# Point mutations in a nanobody designed against a bacterial acyl carrier protein

Target, acyl carrier protein: MSTIAERVIKIVAEQLGVKEEEVTREKSFADDLGADELSIREILKAVEDEFDLKITRDGDDLDQTLSEDEARLSTVQAVIGYVNEHKA

Starting nanobody, numbered sequentially along the chain: EVQLVESGGGLVQAGESLRLSCAASGSISLDNNVGWYRQPPGKQREGVAAIMKSGTLLYAESVKGRFAISKANAKNTVYLQMNSLRPEDTAVYYCKVAAGGRAYWGQGTQVTVSS

Here is the predicted structure of the unmutated complex.
């Protein structure tokens, strides 16, 4: 069974089209992995779906610029930590 | 082999509409996260719209209300309806499917919007 970290890394790599070994915990989605705003939202939504979580606070605001919580989740480690804290 | 082929691009005037198509072939299933990206001249590729596997639709703020993403699973095809086009929408448009631990990209189709 894959760890939470391994599952998050696979999601990030798949969404961005990069190799898993390039996705390390300290990497920033925007600054290090080159993700644009939509790609970051795609990653966060895929994590929500994988772990049955609610990362985006307003379901009807899926088209907004990143919310404050979404901006806080800007690195691979931050997302892993969030999942560990809020797993169902 | 796995291929994504975009079509429907062209030259149009501001305010007009275009509909882009992306046909998936081979083993690619559109029951995955799918989306449209674009690369404007001299700029980085940016996301335009996505359909998540869960059915959630995501749009870049710059295209919300003007563009609509959809798919037809029976035709294994993803669409992007682009209305009220602006010169800043000029770009090469690519479709993407995230499946099987990787991302698959089409070759791109040019959209040029003149003022």
């Amino acid at each position: 069974m894959s760890t939470i970290a391994e599952r998050v890394i696979k999601i990030v790599a798949e969404q961005l089209g990069v190799k898993e070994e390039e996705v390390t915990r300290e990497k920033s989605f925007a600054d290090d992995l080159g993700a644009d705003e939509l790609s970051i939202r795609e990653i966060l939504k895929a994590v929500e779906d994988e772990f049955d979580l609610k990362i985006t606070r307003d379901g009807d605001d899926l088209d907004q610029t990143l919310s404050e919580d979404e901006a806080r989740l800007s690195t691979v480690q931050a997302v892993i930590g969030y999942v560990n804290e809020h797993k169902a | 082999e796995v291929q994504l082929v975009e079509s429907g691009g062209g030259l149009v005037q501001a305010g007009e509409s275009l509909r882009l198509s992306c046909a998936a072939s081979g083993s690619i299933s559109l029951d995955n996260n799918v989306g449209w990206y674009r690369q404007p001249p001299g700029k980085q590729r940016e996301g335009v719209a996505a359909i998540m596997k869960s059915g959630t639709l995501l749009y870049a703020e710059s295209v919300k209300g003007r563009f609509a993403i959809s798919k037809a699973n029976a035709k294994n095809t993803v669409y992007l309806q682009m209305n009220s086009l602006r010169p800043e929408d000029t770009a090469v448009y690519y479709c993407k499917v995230a499946a099987g631990g990787r991302a698959y990209w089409g070759q791109g189709t040019q959209v040029t919007v003149s003022s």

All structures and binding outcomes were computational predictions, and none was measured.

## Round 1: p.Ala99Gly

Our model estimated that p.Ala99Gly diminished binding relative to the starting design, the first incumbent. In the binder's CDR3, alanine and glycine both only grazed target Glu14. Binder Glu61 exchanged an unfavorable proximity to target Asp63 for packing against Gln64, so the contacts did not explain the loss. Glycine may have loosened the loop.

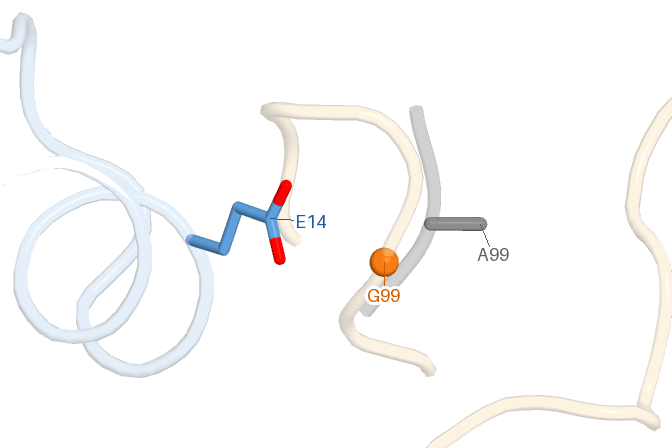
Close-up of p.Ala99Gly and target Glu14, with the old side chain gray, the new one orange and target residues blue. Dashes in these pictures mark polar contacts in a single prediction; some don't hold up in repeat predictions, and the text doesn't count them.

## Round 2: p.Ala99Arg

For p.Ala99Arg, the computed result was weaker binding than the incumbent's. Arginine could in principle have paired with target Glu14, which alanine had brushed, but the variant could not be docked reliably. Nearby opposite charge was apparently not enough.

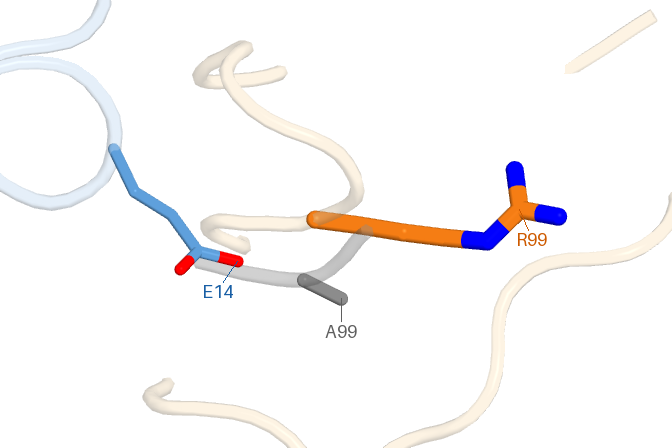
Close-up of p.Ala99Arg with target Glu14.

## Round 3: p.Gly100Leu

Where p.Gly100Leu was made, predicted affinity climbed, and this variant became the incumbent. The CDR3 glycine had formed a backbone hydrogen bond to target Glu14, whereas leucine made only marginal contact. Binder Glu61 also lost its like-charge approach to target Asp63, but that had happened without overall benefit in round 1. The contacts left the gain unexplained, although leucine may have restrained the loop in a useful shape.

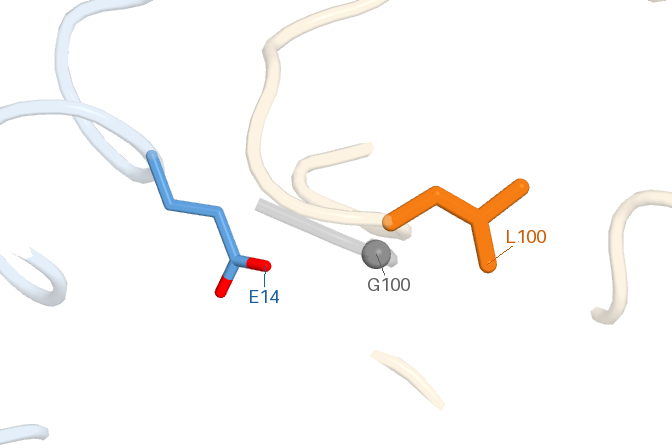
Close-up of p.Gly100Leu with target Glu14.

## Round 4: p.Ala99Ser

The p.Ala99Ser variant was predicted to perform far worse than the incumbent, which now carried Leu100. Serine added only a hydroxyl to a side chain that scarcely reached target Glu14, yet no dependable binding mode emerged. This suggested a role for Ala99 in loop conformation.

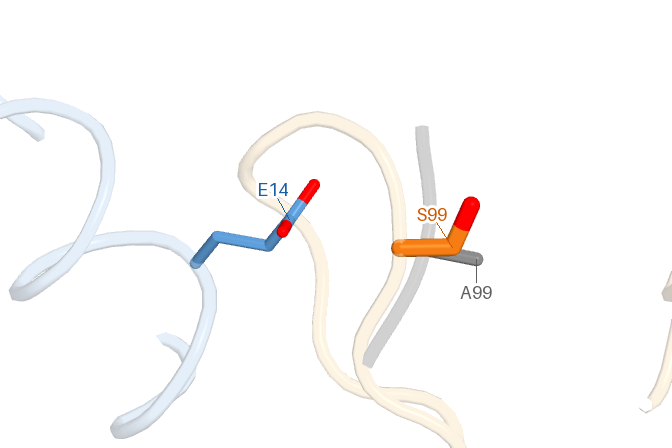
Close-up of p.Ala99Ser, overlaid on the earlier pose, with target Glu14.

## Round 5: p.Leu58Phe

Our model estimated that p.Leu58Phe reduced binding. In CDR2, leucine had packed against target Arg41 and Glu42, while phenylalanine lay against Arg41 and Lys45. Binder Met52 also lost its contact with target Ala46, and binder Ser54 its hydrogen bond to target Asp49. The larger ring probably shifted CDR2 along the target helix.

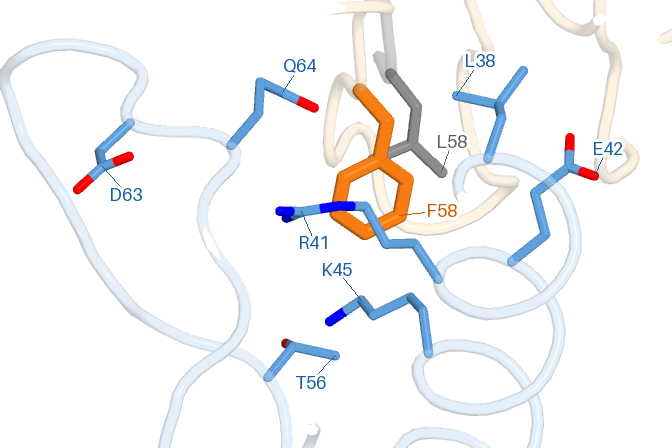
Close-up of p.Leu58Phe with target residues including Arg41, Glu42 and Lys45.

## Round 6: p.Leu100Ile

For p.Leu100Ile, the calculation gave much weaker binding. Leucine had been only lightly in contact with target Glu14, but its isomer left the complex without a credible pose. Hydrophobicity alone therefore seemed insufficient, and isoleucine's branch next to the backbone may have disfavored the loop's shape.

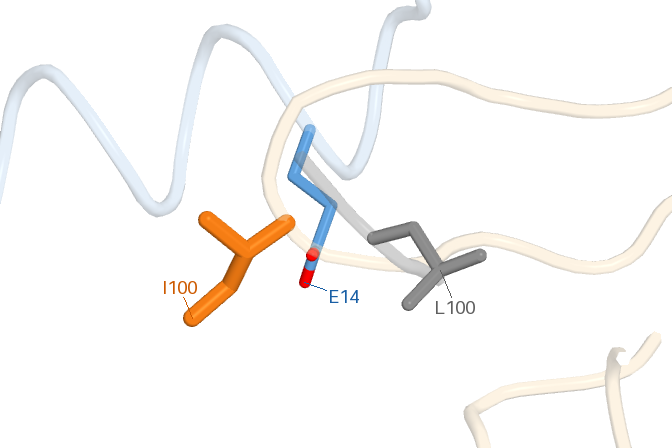
Close-up of p.Leu100Ile, overlaid on the earlier pose, with target Glu14.

## Round 7: p.Thr56Pro

With p.Thr56Pro in place, predicted affinity slipped. In the incumbent, this CDR2 threonine both packed against and hydrogen-bonded to target Lys45. Proline, which has no hydroxyl and constrains the backbone, kept no consistent target contact. Losing the Lys45 interaction plausibly accounted for the decline.

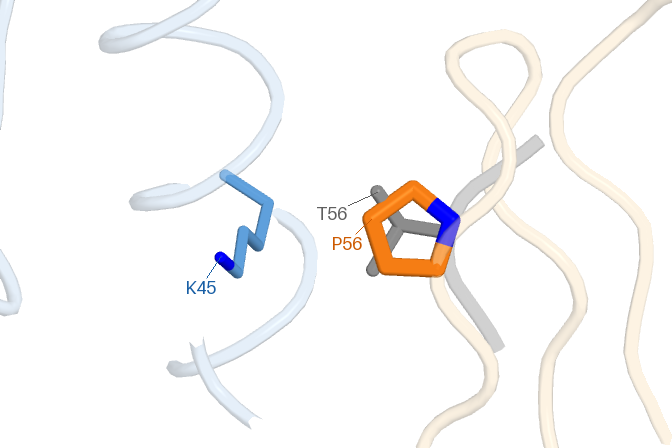
Close-up of p.Thr56Pro with target Lys45.

## Round 8: p.Ser54Thr

The p.Ser54Thr variant performed worse than the incumbent in the model. The CDR2 serine had hydrogen-bonded to target Asp49, whereas threonine merely packed against it. The added methyl group may have turned the hydroxyl away from the carboxylate.

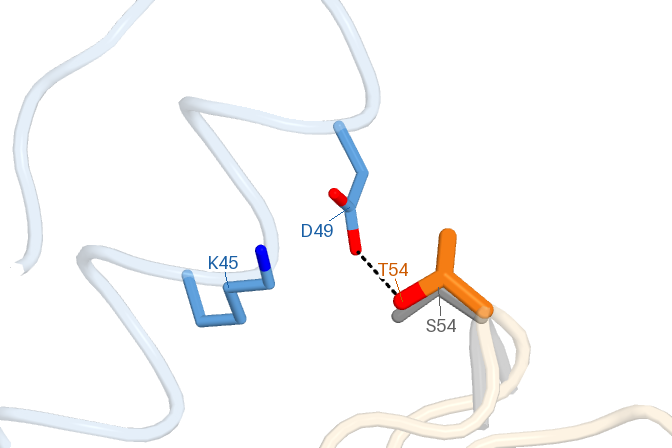
Close-up of p.Ser54Thr with target Lys45 and Asp49.

## Round 9: p.Arg102Thr

Our model estimated that p.Arg102Thr boosted binding, and it joined Leu100 in the new incumbent. The CDR3 arginine had grazed target Glu14 without forming a salt bridge. Threonine lightly touched Ala13, Glu14 and Gly17. A compact side chain may have fitted better at this helix end, though such faint contacts offered only a partial explanation.

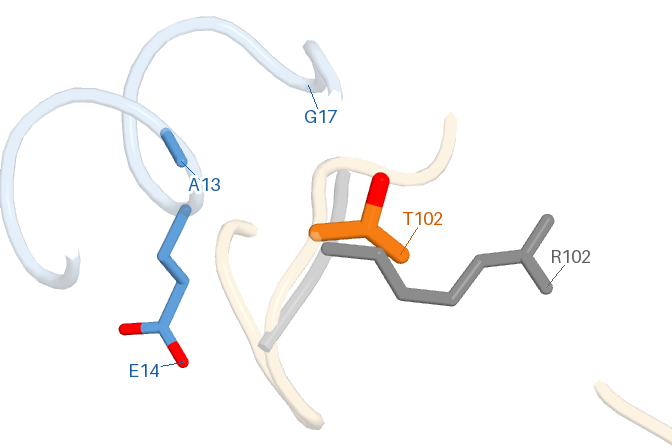
Close-up of p.Arg102Thr with target Ala13, Glu14 and Gly17.

## Round 10: p.Met52Tyr

For p.Met52Tyr, computed binding was far weaker than the incumbent's. The CDR2 methionine had rested against target Glu42, Lys45 and Ala46, and with tyrosine no convincing complex was obtained. A flexible chain could probably follow this helical surface where a broad, rigid ring could not.

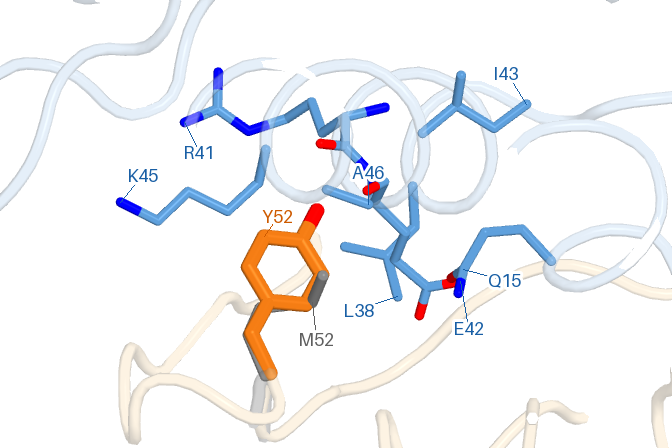
Close-up of p.Met52Tyr, overlaid on the earlier pose, with target residues including Glu42, Lys45 and Ala46.

## Round 11: p.Thr102Tyr

Where p.Thr102Tyr was introduced, expected affinity fell sharply. Of threonine's light contacts with target Ala13, Glu14 and Gly17, tyrosine retained only Glu14. Asn33, in the binder's CDR1, also stopped packing against target Gln15. Together with round 9, this suggested that large side chains fitted poorly at position 102.

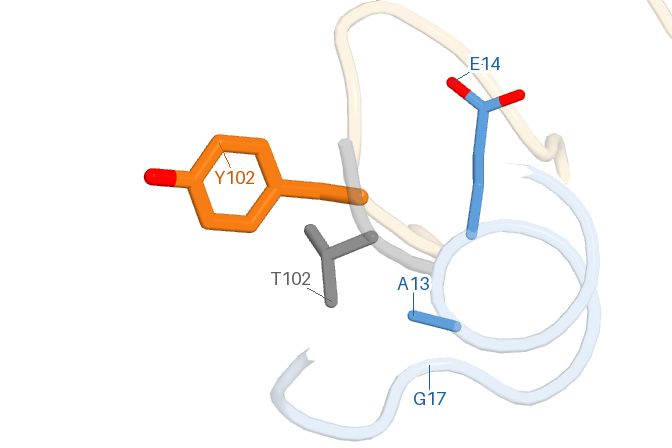
Close-up of p.Thr102Tyr with target Ala13, Glu14 and Gly17.

## Round 12: p.Thr56Arg

The p.Thr56Arg variant was predicted to fare much worse than the incumbent. Threonine had packed against target Lys45, but the arginine variant could not be placed with confidence. A long cationic side chain near target Lys45 and Arg41 may have caused both crowding and repulsion.

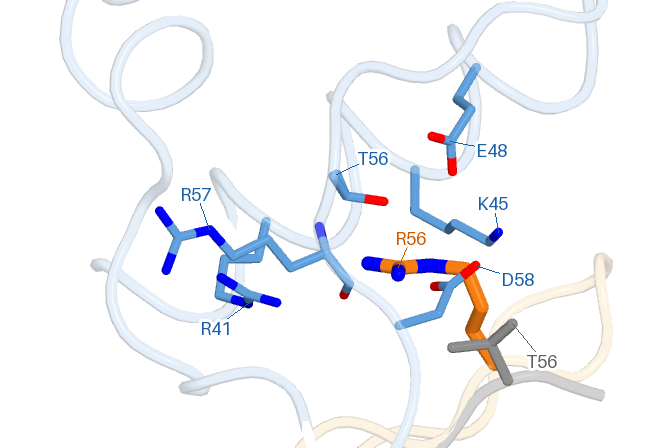
Close-up of p.Thr56Arg, overlaid on the earlier pose, with target residues including Arg41, Lys45 and Glu48.

## Round 13: p.Leu58Thr

Our model estimated that p.Leu58Thr greatly diminished binding, and it found no reliable pose. The shorter, more polar threonine probably could not reproduce leucine's packing against target Arg41 and Glu42. Since phenylalanine had also been unfavorable, the site appeared to prefer a medium-sized aliphatic group.

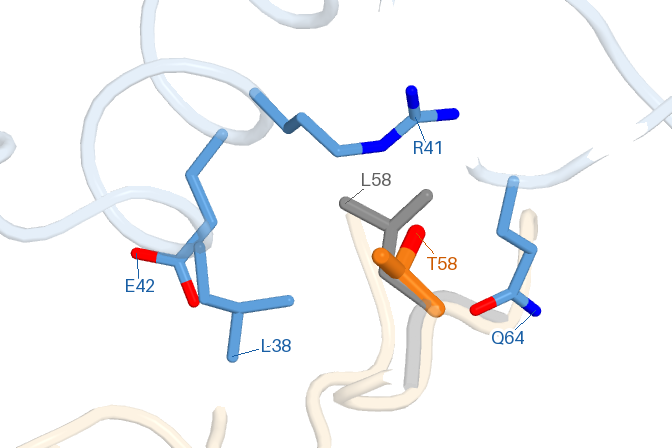
Close-up of p.Leu58Thr, overlaid on the earlier pose, with target Leu38, Arg41, Glu42 and Gln64.

## Round 14: p.Ala98Asp

For p.Ala98Asp, the prediction was much weaker binding. This CDR3 alanine had packed against target Glu14 and Gln15, while the aspartate variant had no well-defined docking position. A carboxylate there would likely be repelled by Glu14 and be costly to remove from water.

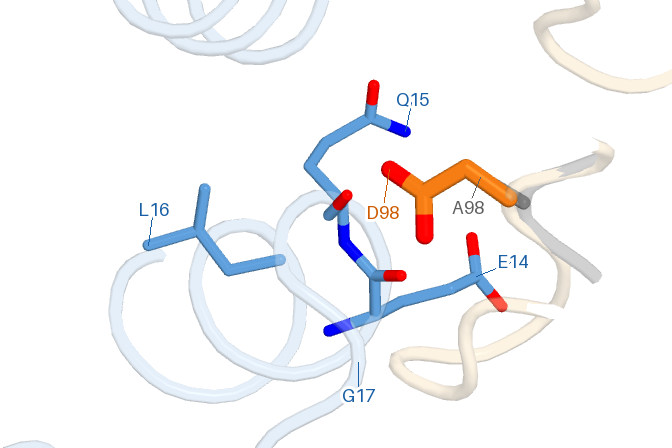
Close-up of p.Ala98Asp, overlaid on the earlier pose, with target Glu14, Gln15, Leu16 and Gly17.

## Round 15: p.Ala99Leu

With p.Ala99Leu, modelled affinity dropped steeply. Alanine's slight contact with target Glu14 gave way to an uncertain binding arrangement. Glycine, arginine, serine and leucine had now all fallen short of alanine, perhaps because its methyl group supported the loop without adding bulk or polarity.

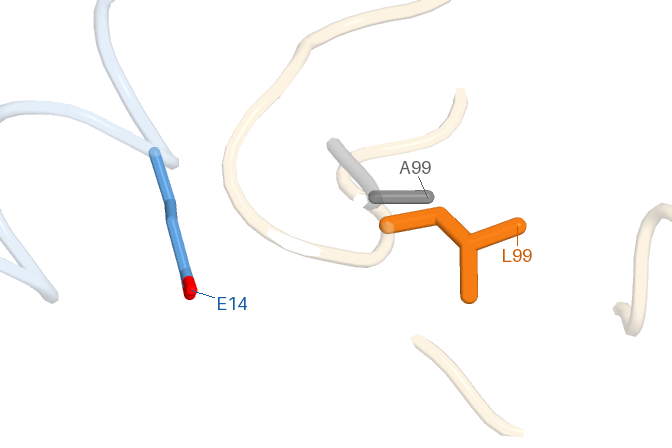
Close-up of p.Ala99Leu with target Glu14.

## Round 16: p.Lys96Leu

The p.Lys96Leu variant performed far worse than the incumbent in the calculations. The CDR3 lysine had formed a salt bridge with target Glu42 and a hydrogen bond to the backbone of target Gln15. Leucine could supply neither, and no trustworthy pose was found. Lysine's link between two target helices probably anchored the complex.

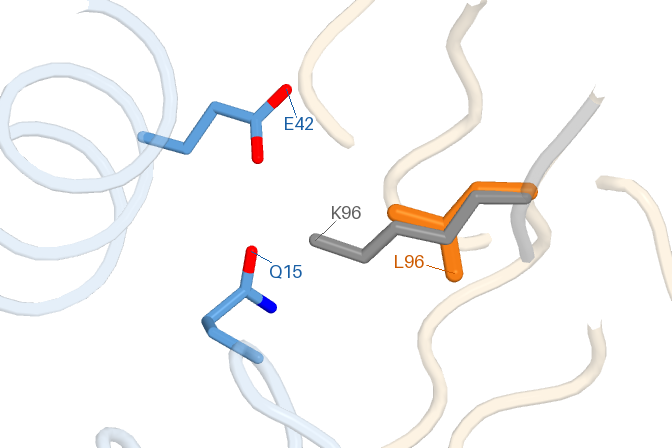
Close-up of p.Lys96Leu, overlaid on the earlier pose, with target Gln15 and Glu42.

## Round 17: p.Ala50Phe

Our model estimated that p.Ala50Phe severely weakened binding. The CDR2 alanine had packed against target Glu42, and phenylalanine yielded no dependable complex. The ring probably crowded a glutamate that binder Tyr37, Met52, Leu58 and Lys96 also engaged.

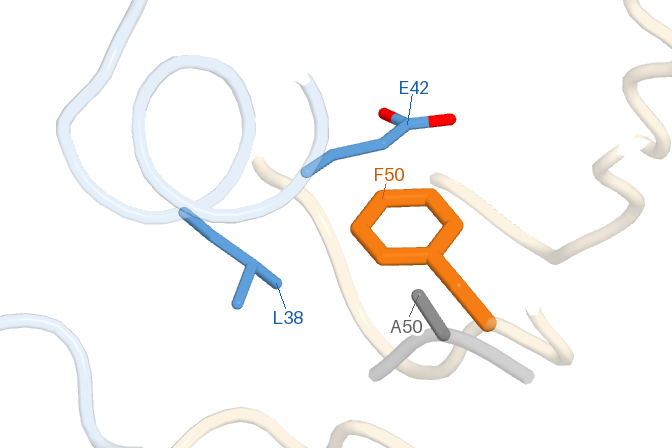
Close-up of p.Ala50Phe with target Leu38 and Glu42.

## Final design

The best design was the round 9 incumbent, carrying p.Gly100Leu and p.Arg102Thr. It was predicted to bind far better than the starting nanobody, with moderate confidence in the modelled interface.

Final sequence: EVQLVESGGGLVQAGESLRLSCAASGSISLDNNVGWYRQPPGKQREGVAAIMKSGTLLYAESVKGRFAISKANAKNTVYLQMNSLRPEDTAVYYCKVAALGTAYWGQGTQVTVSS

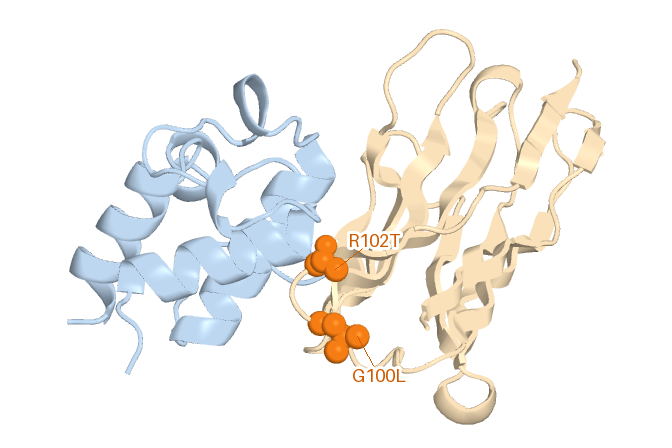
The final complex, with the target pale blue, the binder pale orange and side chains differing from the start shown as orange spheres.

## What the predictions favored

The modelled interface centered on target Glu42. The predictions favored a cationic partner for it, binder Lys96, surrounded by a small Ala50, a flexible Met52 and a medium aliphatic Leu58. Further along that helix, they favored small hydroxyl-bearing residues, with binder Thr56 against target Lys45 and binder Ser54 bonded to target Asp49. Binder Tyr37 hydrogen-bonded to target Ser39 and Glu42, and the backbone of binder Gly47 to target Asp36, though neither position was varied.

Around target Glu14 and Gln15, the preferred CDR3 had alanines at 98 and 99, leucine at 100 and a compact threonine at 102. Hydrogen bonds from binder Asn33 to Gln15 and from the backbone of binder Gly101 to Glu14 were also present but untested. Both gains arose at lightly contacting positions, whereas every mutation of a firm contact in CDR2 lowered predicted binding.

The predictions argued against aromatic rings at binder positions 50, 52, 58 and 102, β-branched replacements at 54, 58 and 100, and proline at 56. They also disfavored removing the charge at 96, replacing Ala99, and placing like charges beside target Glu14 or Lys45.